# An antibody Fv against the HARE-type domain of RNA polymerase subunit delta

A tyrosine on a helix marked this site, with hydrophobic side chains, an arginine and an asparagine along the same helical stretch. The target was the HTH HARE-type domain of the probable DNA-directed RNA polymerase subunit delta from Listeria welshimeri serovar 6b.

Target sequence: LSLIDVAHFILEQRKETILFPELVKEIQAFLGLKDAEIRERLVQFYTDMNIDGNFISLGNNMWGLRAW

Starting Fv: VH: EVQLVESGGGLVQPGGSLRLSCAASGFTFSNYFMNWVRQAPGKGLEWVGEIRTKANSYTTHYAESVKGRFTISRDDSKNSLYLQMNSLKTEDTAVYYCARGLGGSGGGPSYYNYLDPWGQGTTVTVSS VL: DIVMTQTPLSLSVTPGQPASISCKSSQSLLEEYLDLFINWVLQKPGQSPQRLIYEASKRDSGVPDRFSGSGSGTDFTLKISRVEAEDVGVYYCMQSLFPPTFGQGTKLEIK

The two are predicted to dock like this:
């Protein structure tokens, strides 16, 4: 599972917006990633979330799904 | 060979309107968010706003200082970015730069291209 | 919005001497990862801005190794080990989380 796939799943389950740092912590917990592992992938993950058409940035680091 | 060229700057009175353009070449324009950044005379850089791609429904975001007065749009068929500025104030006087945002070509999305490159700028002067 | 504060705002350096510029952010919401989103930008006289450093410490292509960036949390530093005449201009730190914000700039001059 990619970080983007896990993010989509987490947002679907929450049904509400989330701050980006909180989303990162939930992904890390879900996949059991060490701090170094999540850090290594974080910039690409942030980029993928912004580019992916299924996520929407609501400002102030708040994120949700476009389908909402 | 990536190039961004702004145009449309000029002198305008307070309360007036002006439309800036940015012509892009050397990259797949439609795959990238695009940004406007401005610089008042003798001052620092200030982000003005962004417009995202078709996949993001062309969502726009604006700095609070211009929200409600400025509108960013794009025409992917013409590789062009636009800034419509209404209700101009003297504090809007600045050099306006367009800058490439997040996006990617070929190898997928990359953060490396974010706010790189910048155009040469076009000058807007708002004065009575 | 994250406010980026630079010190000093102006710096006059004898050629061959080191220079150091500090940048501090106002927020720590992502502080353990904020460095991943810190860039340094140089605007040479009469030119448009050009990125030097990304991810706080990584040099862009063609940037001399006398430029180095460092920092973590909310405190970041750009150092030039030996200032040369071509280094004159205004240096900005910026954070590239949304929305992107810039420091006030540091004008580097040769004395």
């Amino acid at each position: 599972l990619s970080l983007i796939d896990v993010a989509h799943f987490i947002l679907e389950q929450r049904k509400e917006t989330i701050l980006f740092p909180e989303l990162v912590k939930e992904i890390q917990a879900f996949l059991g990633l060490k701090d170094a592992e999540i850090r290594e992938r974080l910039v690409q993950f942030y980029t993928d979330m912004n580019i992916d058409g299924n996520f929407i940035s609501l400002g102030n680091n708040m994120w949700g799904l476009r389908a909402w | 060979e990536v190039q961004l060229v702004e145009s449309g700057g000029g002198l305008v009175q307070p309360g007036g309107s002006l439309r800036l353009s940015c012509a892009a070449s050397g990259f797949t324009f439609s795959n990238y968010f695009m940004n406007w950044v401005r610089q008042a005379p003798g001052k620092g850089l200030e982000w003005v706003g962004e417009i995202r791609t078709k996949a993001n429904s062309y969502t726009t975001h604006y700095a609070e200082s211009v929200k409600g007065r400025f509108t960013i749009s794009r025409d992917d068929s013409k590789n062009s970015l636009y800034l419509q500025m209404n209700s101009l104030k003297t504090e809007d006087t600045a050099v306006y730069y367009c800058a490439r945002g997040l996006g990617g070509s070929g190898g997928g999305p990359s953060y490396y291209n974010y706010l790189d490159p910048w155009g040469q700028g076009t000058t807007v002067t708002v004065s009575s | 919005d994250i406010v980026m504060t630079q010190t000093p705002l102006s710096l006059s350096v004898t050629p061959g001497q080191p220079a150091s510029i500090s940048c501090k952010s106002s927020q720590s919401l992502l502080e353990e990862y904020l460095d991943l989103f810190i860039n340094w930008v140089l605007q040479k006289p009469g030119q448009s801005p050009q990125r030097l450093i990304y991810e706080a410490s990584k040099r862009d292509s063609g940037v001399p190794d006398r430029f180095s960036g460092s920092g973590s949390g909310t405190d970041f530093t750009l150092k030039i080990s030996r200032v040369e005449a071509e280094d004159v201009g205004v240096y900005y730190c910026m954070q590239s989380l949304f929305p992107p914000t810039f420091g006030q700039g540091t004008k580097l001059e040769i004395k």

Every effect described here rested on a computed assessment of a predicted structure, and nothing was measured. H: and L: mark the binder's heavy and light chains, while residues without a prefix belong to the target. Numbering is sequential along each chain.

At the start, CDR-L1 covered a hydrophobic patch around P21 and L42 and formed salt bridges with K25 and R39. CDR-L3 met Y46, while the heavy chain reached V43, N50 and I51.

## Along the helix from R39 to I51

Round 1 combined P to G at position H:109 with D to N at position L:35. The predicted effect was probably negative, so the starting design remained the baseline. Unlike the proline, H:G109 reached the target, hydrogen bonding to Q44 through its backbone. However, the salt bridge from L:D35 to R39 became a hydrogen bond from a neutral amide. Lost charge pairing or a floppier CDR-H3 could have been responsible.

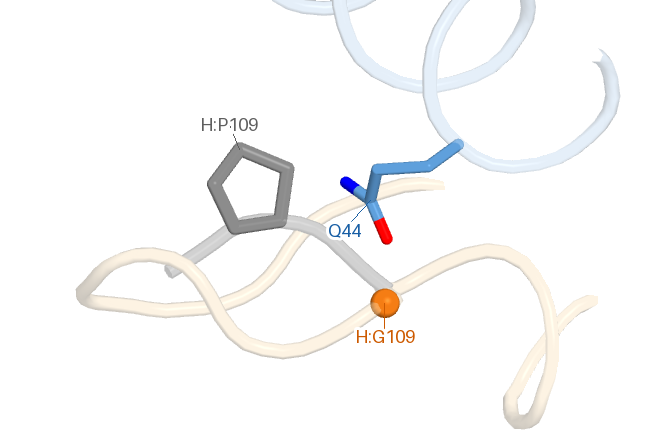
P to G at position H:109 near Q44, with the old binder laid onto the new pose (old side chain gray, new orange, target residues blue). Throughout, dashed lines are the polar contacts of just the one model drawn; the description keeps to bonds found in a majority of the models.

Round 2 tried F to L at position H:33, in CDR-H1, and gave a predicted gain that became the baseline. The phenylalanine had rested against N50 and I51, whereas leucine only grazed them. Meanwhile, H:R52 replaced H:N56 in bonding to the N50 backbone, H:N56 reached the F55 backbone, and H:L102 met Y46. The smaller side chain may have let its neighbours settle better.

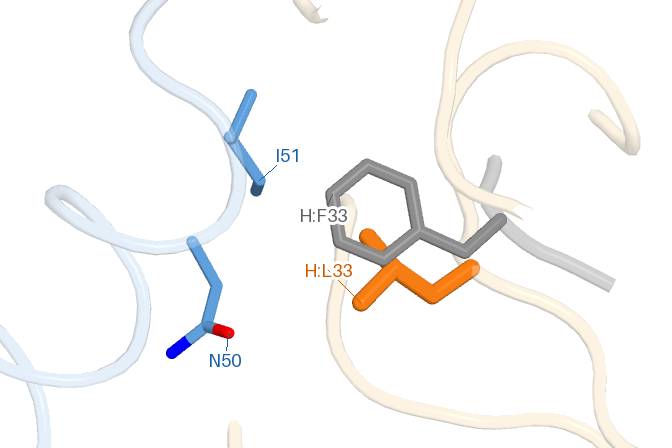
F to L at position H:33, beside N50 and I51.

## The loops around Y46

Round 3 paired E to D at position L:32 with F to H at position L:98. The modelled interaction hardly changed, and neither replacement was kept. Both positions retained their backbone hydrogen bonds, to R39 and Y46 respectively, which may explain the tolerance. Histidine exchanged the phenylalanine's packing against G59 for a hydrogen bond to S57.

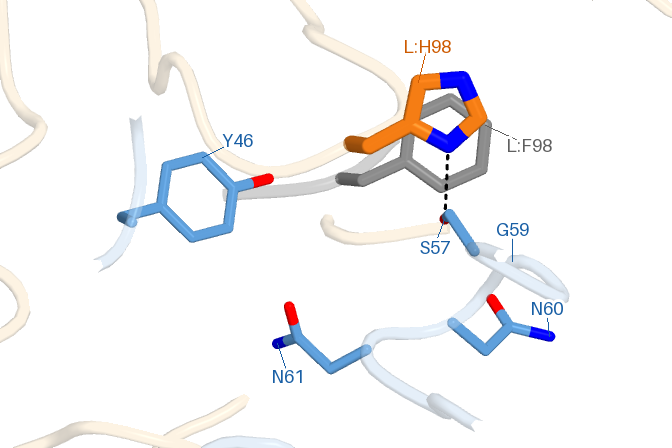
F to H at position L:98, with Y46, S57, G59, N60 and N61.

In round 4, L to M at position L:97 had a neutral predicted effect and was set aside. Leucine had contacted both F20 and Y46 from CDR-L3, while methionine kept only Y46. Elsewhere, H:S110 gained a hydrogen bond to Q44 and H:N56 lost its bond to F55, so the changes may have cancelled out.

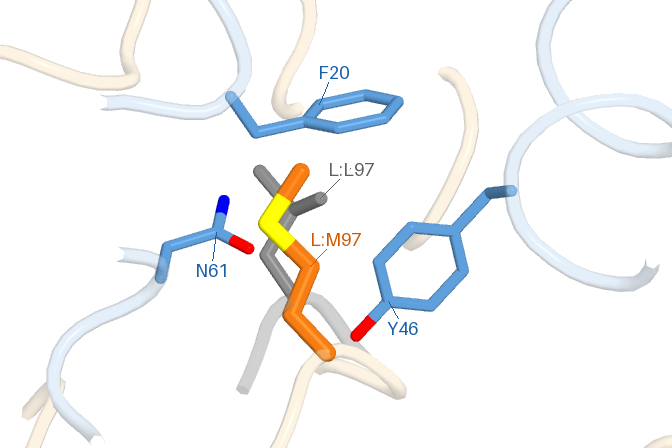
L to M at position L:97, among F20, Y46 and N61.

Round 5 changed L to G at position H:102, in CDR-H3. The modelled interaction got weaker, and leucine stayed. It had packed against Y46 and N50, whereas glycine merely brushed T47 and I51, and the pose shifted. The likely lesson was that this hydrophobic side chain helped seat the binder on the helix.

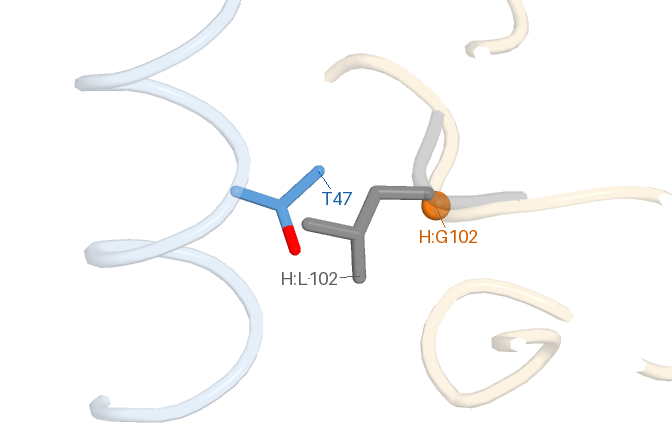
L to G at position H:102 near T47, with the old binder laid onto the new pose.

## CDR-H2 and the N50 region

Round 6 brought together R to K at position H:52 and L to M at position L:97. The predicted effect was positive, and both entered the baseline. Arginine had bonded to the side chain and backbone of N50, and lysine kept only the side-chain bond. H:N56 took over that backbone, H:A55 formed a main-chain hydrogen bond with G53, and L:M97 touched F20 but not Y46.

Because the methionine alone had been neutral, lysine appeared to make the difference, at least in this pairing. Its smaller charged group perhaps left CDR-H2 room to approach.

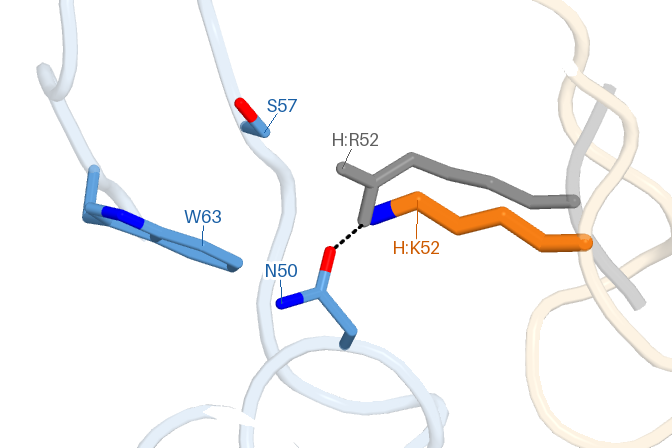
R to K at position H:52, with N50, S57 and W63.

Round 7 introduced A to V at position H:55 and N to L at position H:56, with no clear predicted gain or loss. The baseline stood. Asparagine had hydrogen bonded to R66 and the backbones of N50, D52 and F55. Leucine leaned on I51 instead, and valine lacked alanine's bond to G53. New hydrophobic packing, including light-chain contacts with F20 and Y46, may have offset the missing polar network.

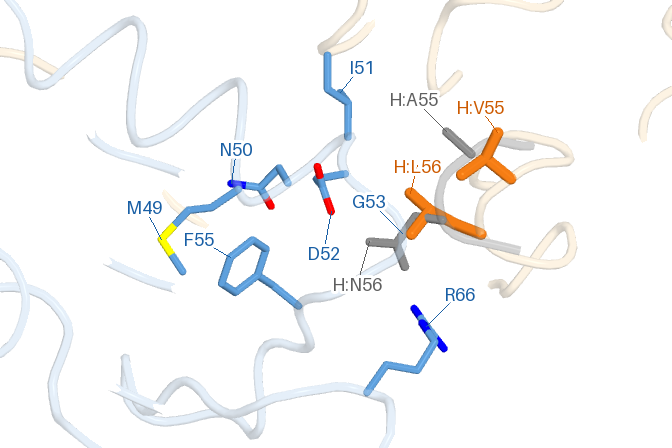
N to L at position H:56 and A to V at position H:55, with M49 through G53, F55 and R66.

## CDR-L1 and the patch beside R39

Round 8 tested L to Y at position L:30 with L to Q at position L:36. The prediction stayed level, so both were dropped. Tyrosine preserved the P21 contact and added a hydrogen bond to N61. Glutamine still lay against R39, bonded to its backbone and traded L42 for V43. The salt bridge from L:E32 to K25 disappeared, possibly balancing those additions.

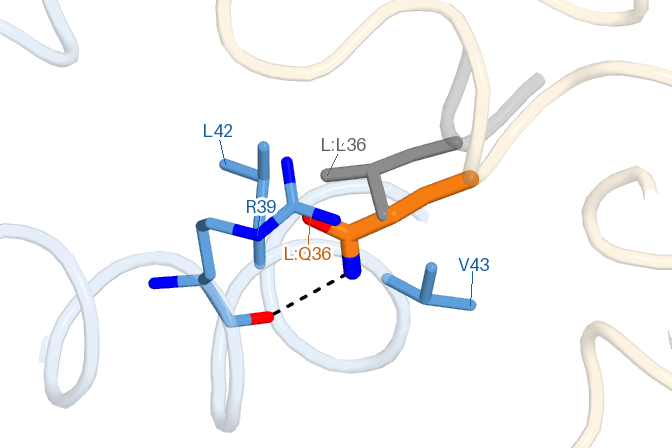
L to Q at position L:36, next to R39, L42 and V43.

In round 9, E to A at position L:31 left the modelled interaction about as strong as before and was not retained. Neither residue made lasting contact with the target, consistent with a side chain that mattered little. CDR-H3 gained hydrogen bonds to Q44, while H:A55 lost its bond with G53.

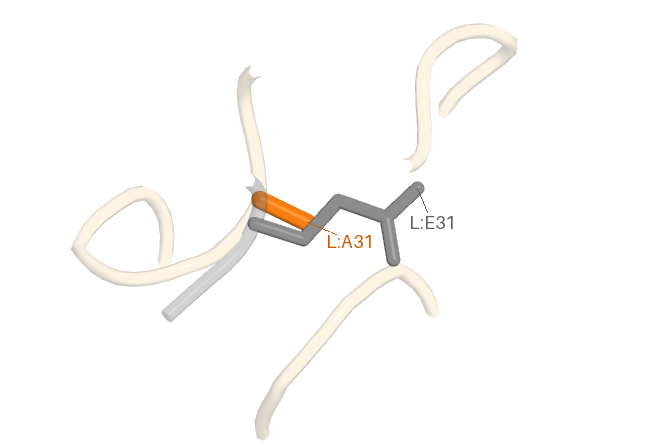
E to A at position L:31, with no target residue close enough to draw.

## The flanks of the site, at R66 and P21

Round 10 made the replacements N to Q at position H:56 and T to F at position H:59. Their predicted effect was neutral, leaving the baseline unchanged. The longer amide still bonded to the D52 and F55 backbones and reached that of M49. Phenylalanine gave up threonine's bond to R66 and packed against the target's I56. H:A55 and H:S57 picked up R66, which may have compensated.

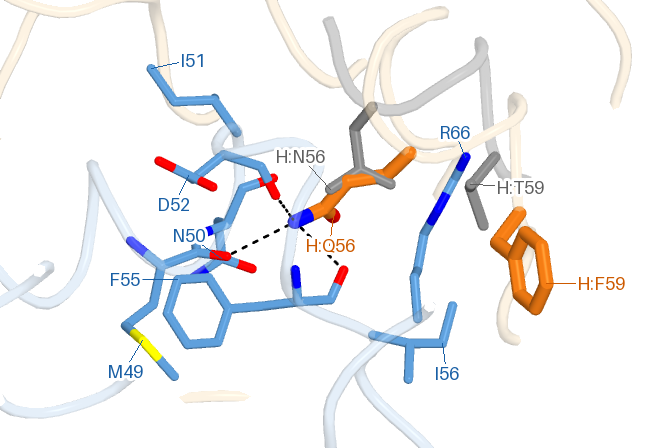
N to Q at position H:56 and T to F at position H:59, with the target's M49 through D52, F55, I56 and R66.

Round 11 combined A to P at position H:55 with E to A at position L:31. The modelled interaction got stronger, and both were carried forward. Proline packed against I51 in place of alanine's main-chain bond with G53. L:A31 remained away from the target, while L:F98 gained a main-chain bond with N61.

Since the L:31 replacement alone had changed little, proline was the likelier cause. Valine had only grazed I51 in round 7, so the ring's shape or its stiffening of the loop may have mattered more than hydrophobicity alone.

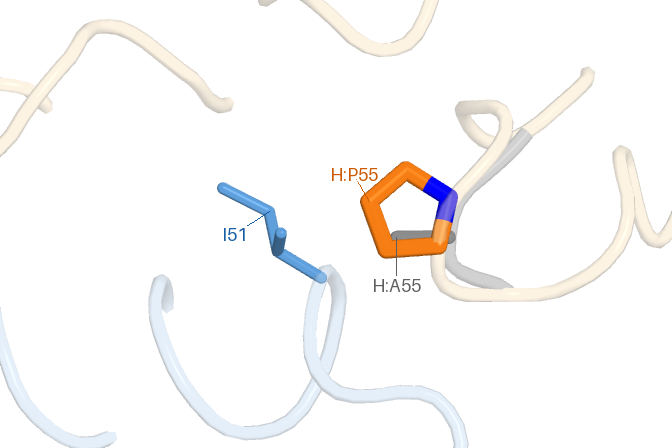
A to P at position H:55, beside I51.

Round 12, Y to I at position L:33, made no appreciable predicted difference, and tyrosine stayed. The ring had covered P21, V24, R39 and L42, while isoleucine covered F20, P21 and L42. This patch seemed to accept either aromatic or aliphatic packing.

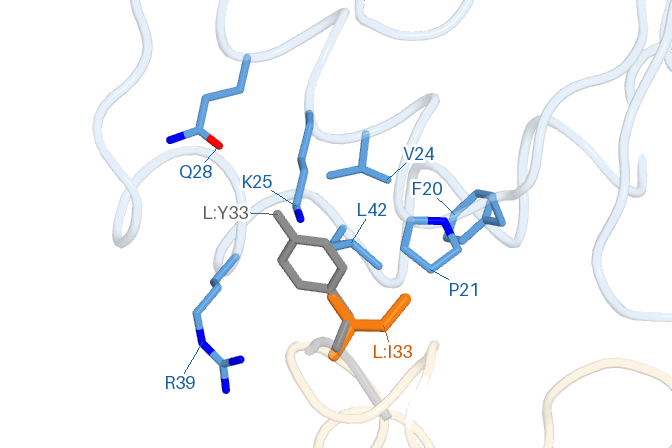
Y to I at position L:33, with F20, P21, V24, K25, Q28, R39 and L42.

Round 13 paired T to N at position H:59 with S to V at position L:96. A predicted loss followed, and the pair was discarded. Asparagine lacked threonine's hydrogen bond to R66, although round 10 had shown that this bond could go without a net penalty. Valine, like serine, scarcely reached Y46, but H:Y111 and L:F37 came off V43. Its branched bulk might have disturbed nearby loops, though neither replacement was tested alone.

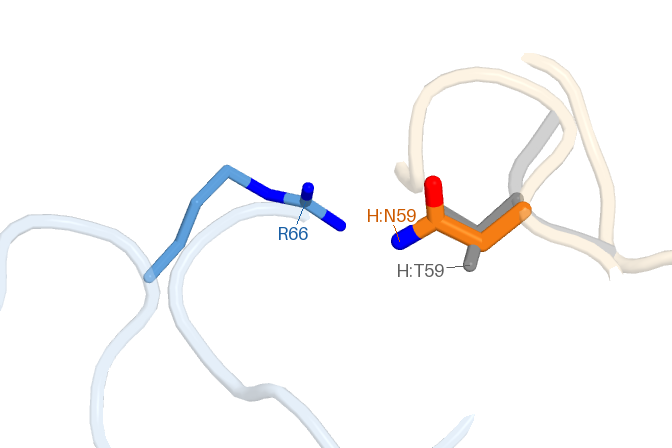
T to N at position H:59, near R66.

With S to G at position L:96 in round 14, the predicted effect was negligible, and serine was retained. Both residues made only glancing contact with Y46. H:Y111 and L:F37 again left V43, with H:Y112 stepping in, so those departures alone could not explain round 13.

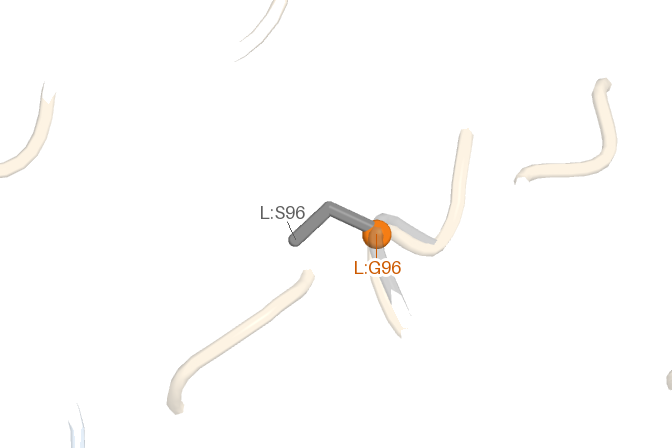
S to G at position L:96, with no target residue near enough to show.

Round 15 tried N to Y at position H:31 and N to M at position H:56. The result was a large predicted loss, and neither was kept. H:N31 had skimmed I51, and tyrosine found no stable contact. Methionine lay against I51, D52 and G53 and kept its backbone bond to R66, but lacked asparagine's other hydrogen bonds. H:P55 also lost I51. Since leucine had been tolerated at H:56 on an earlier baseline, the missing bonds did not explain the size of the loss, and either replacement could have contributed.

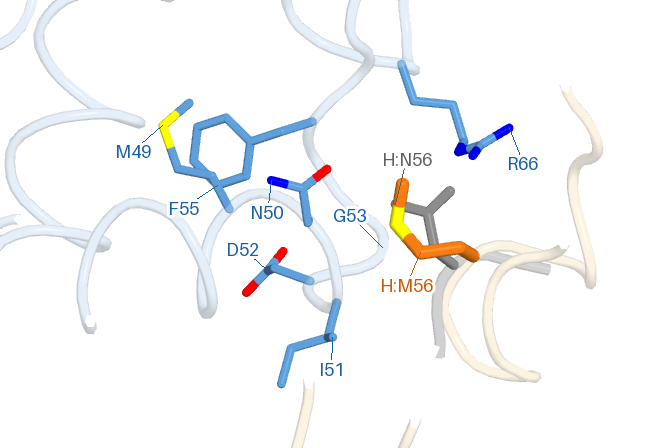
N to M at position H:56, with M49 through G53, F55 and R66.

## The whole interface

The best design came from round 11, with a confidently modelled interface and a large predicted gain over the start. It carried H:L33, H:K52, H:P55, L:A31 and L:M97.

Final Fv: VH: EVQLVESGGGLVQPGGSLRLSCAASGFTFSNYLMNWVRQAPGKGLEWVGEIKTKPNSYTTHYAESVKGRFTISRDDSKNSLYLQMNSLKTEDTAVYYCARGLGGSGGGPSYYNYLDPWGQGTTVTVSS VL: DIVMTQTPLSLSVTPGQPASISCKSSQSLLAEYLDLFINWVLQKPGQSPQRLIYEASKRDSGVPDRFSGSGSGTDFTLKISRVEAEDVGVYYCMQSMFPPTFGQGTKLEIK

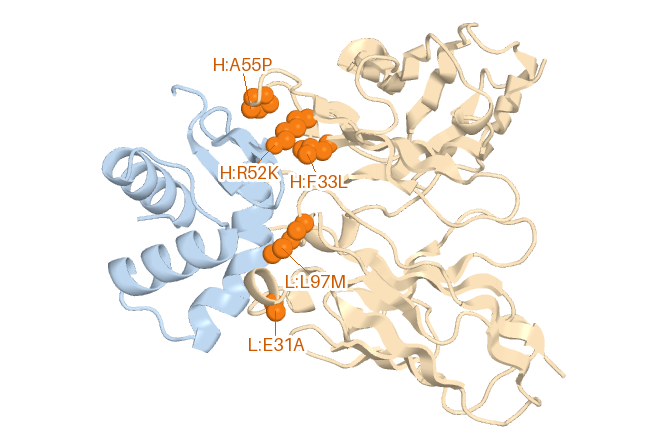
The final complex, with the target pale blue, the binder pale orange and side chains that differ from the start as orange spheres.

Around N50 and I51, the predictions favored compact packing: leucine over phenylalanine at H:33 and, by inference, lysine at H:52 and proline at H:55. They also favored leucine at H:102 against Y46 and N50. Asparagine at H:56 and threonine at H:59 supplied hydrogen bonds in the R66 region, though some paired alternatives did about as well.

On the light chain, the favored design placed hydrophobic L:Y33, L:L36 and L:F37 around L42, with acidic L:E32 and L:D35 facing K25 and R39 and the backbone of L:F98 holding Y46. The predictions argued against glycine at H:102, against H:N59 with L:V96, and most strongly against H:Y31 with H:M56. With less certainty, they also disfavored neutralizing L:D35 while placing glycine at H:109.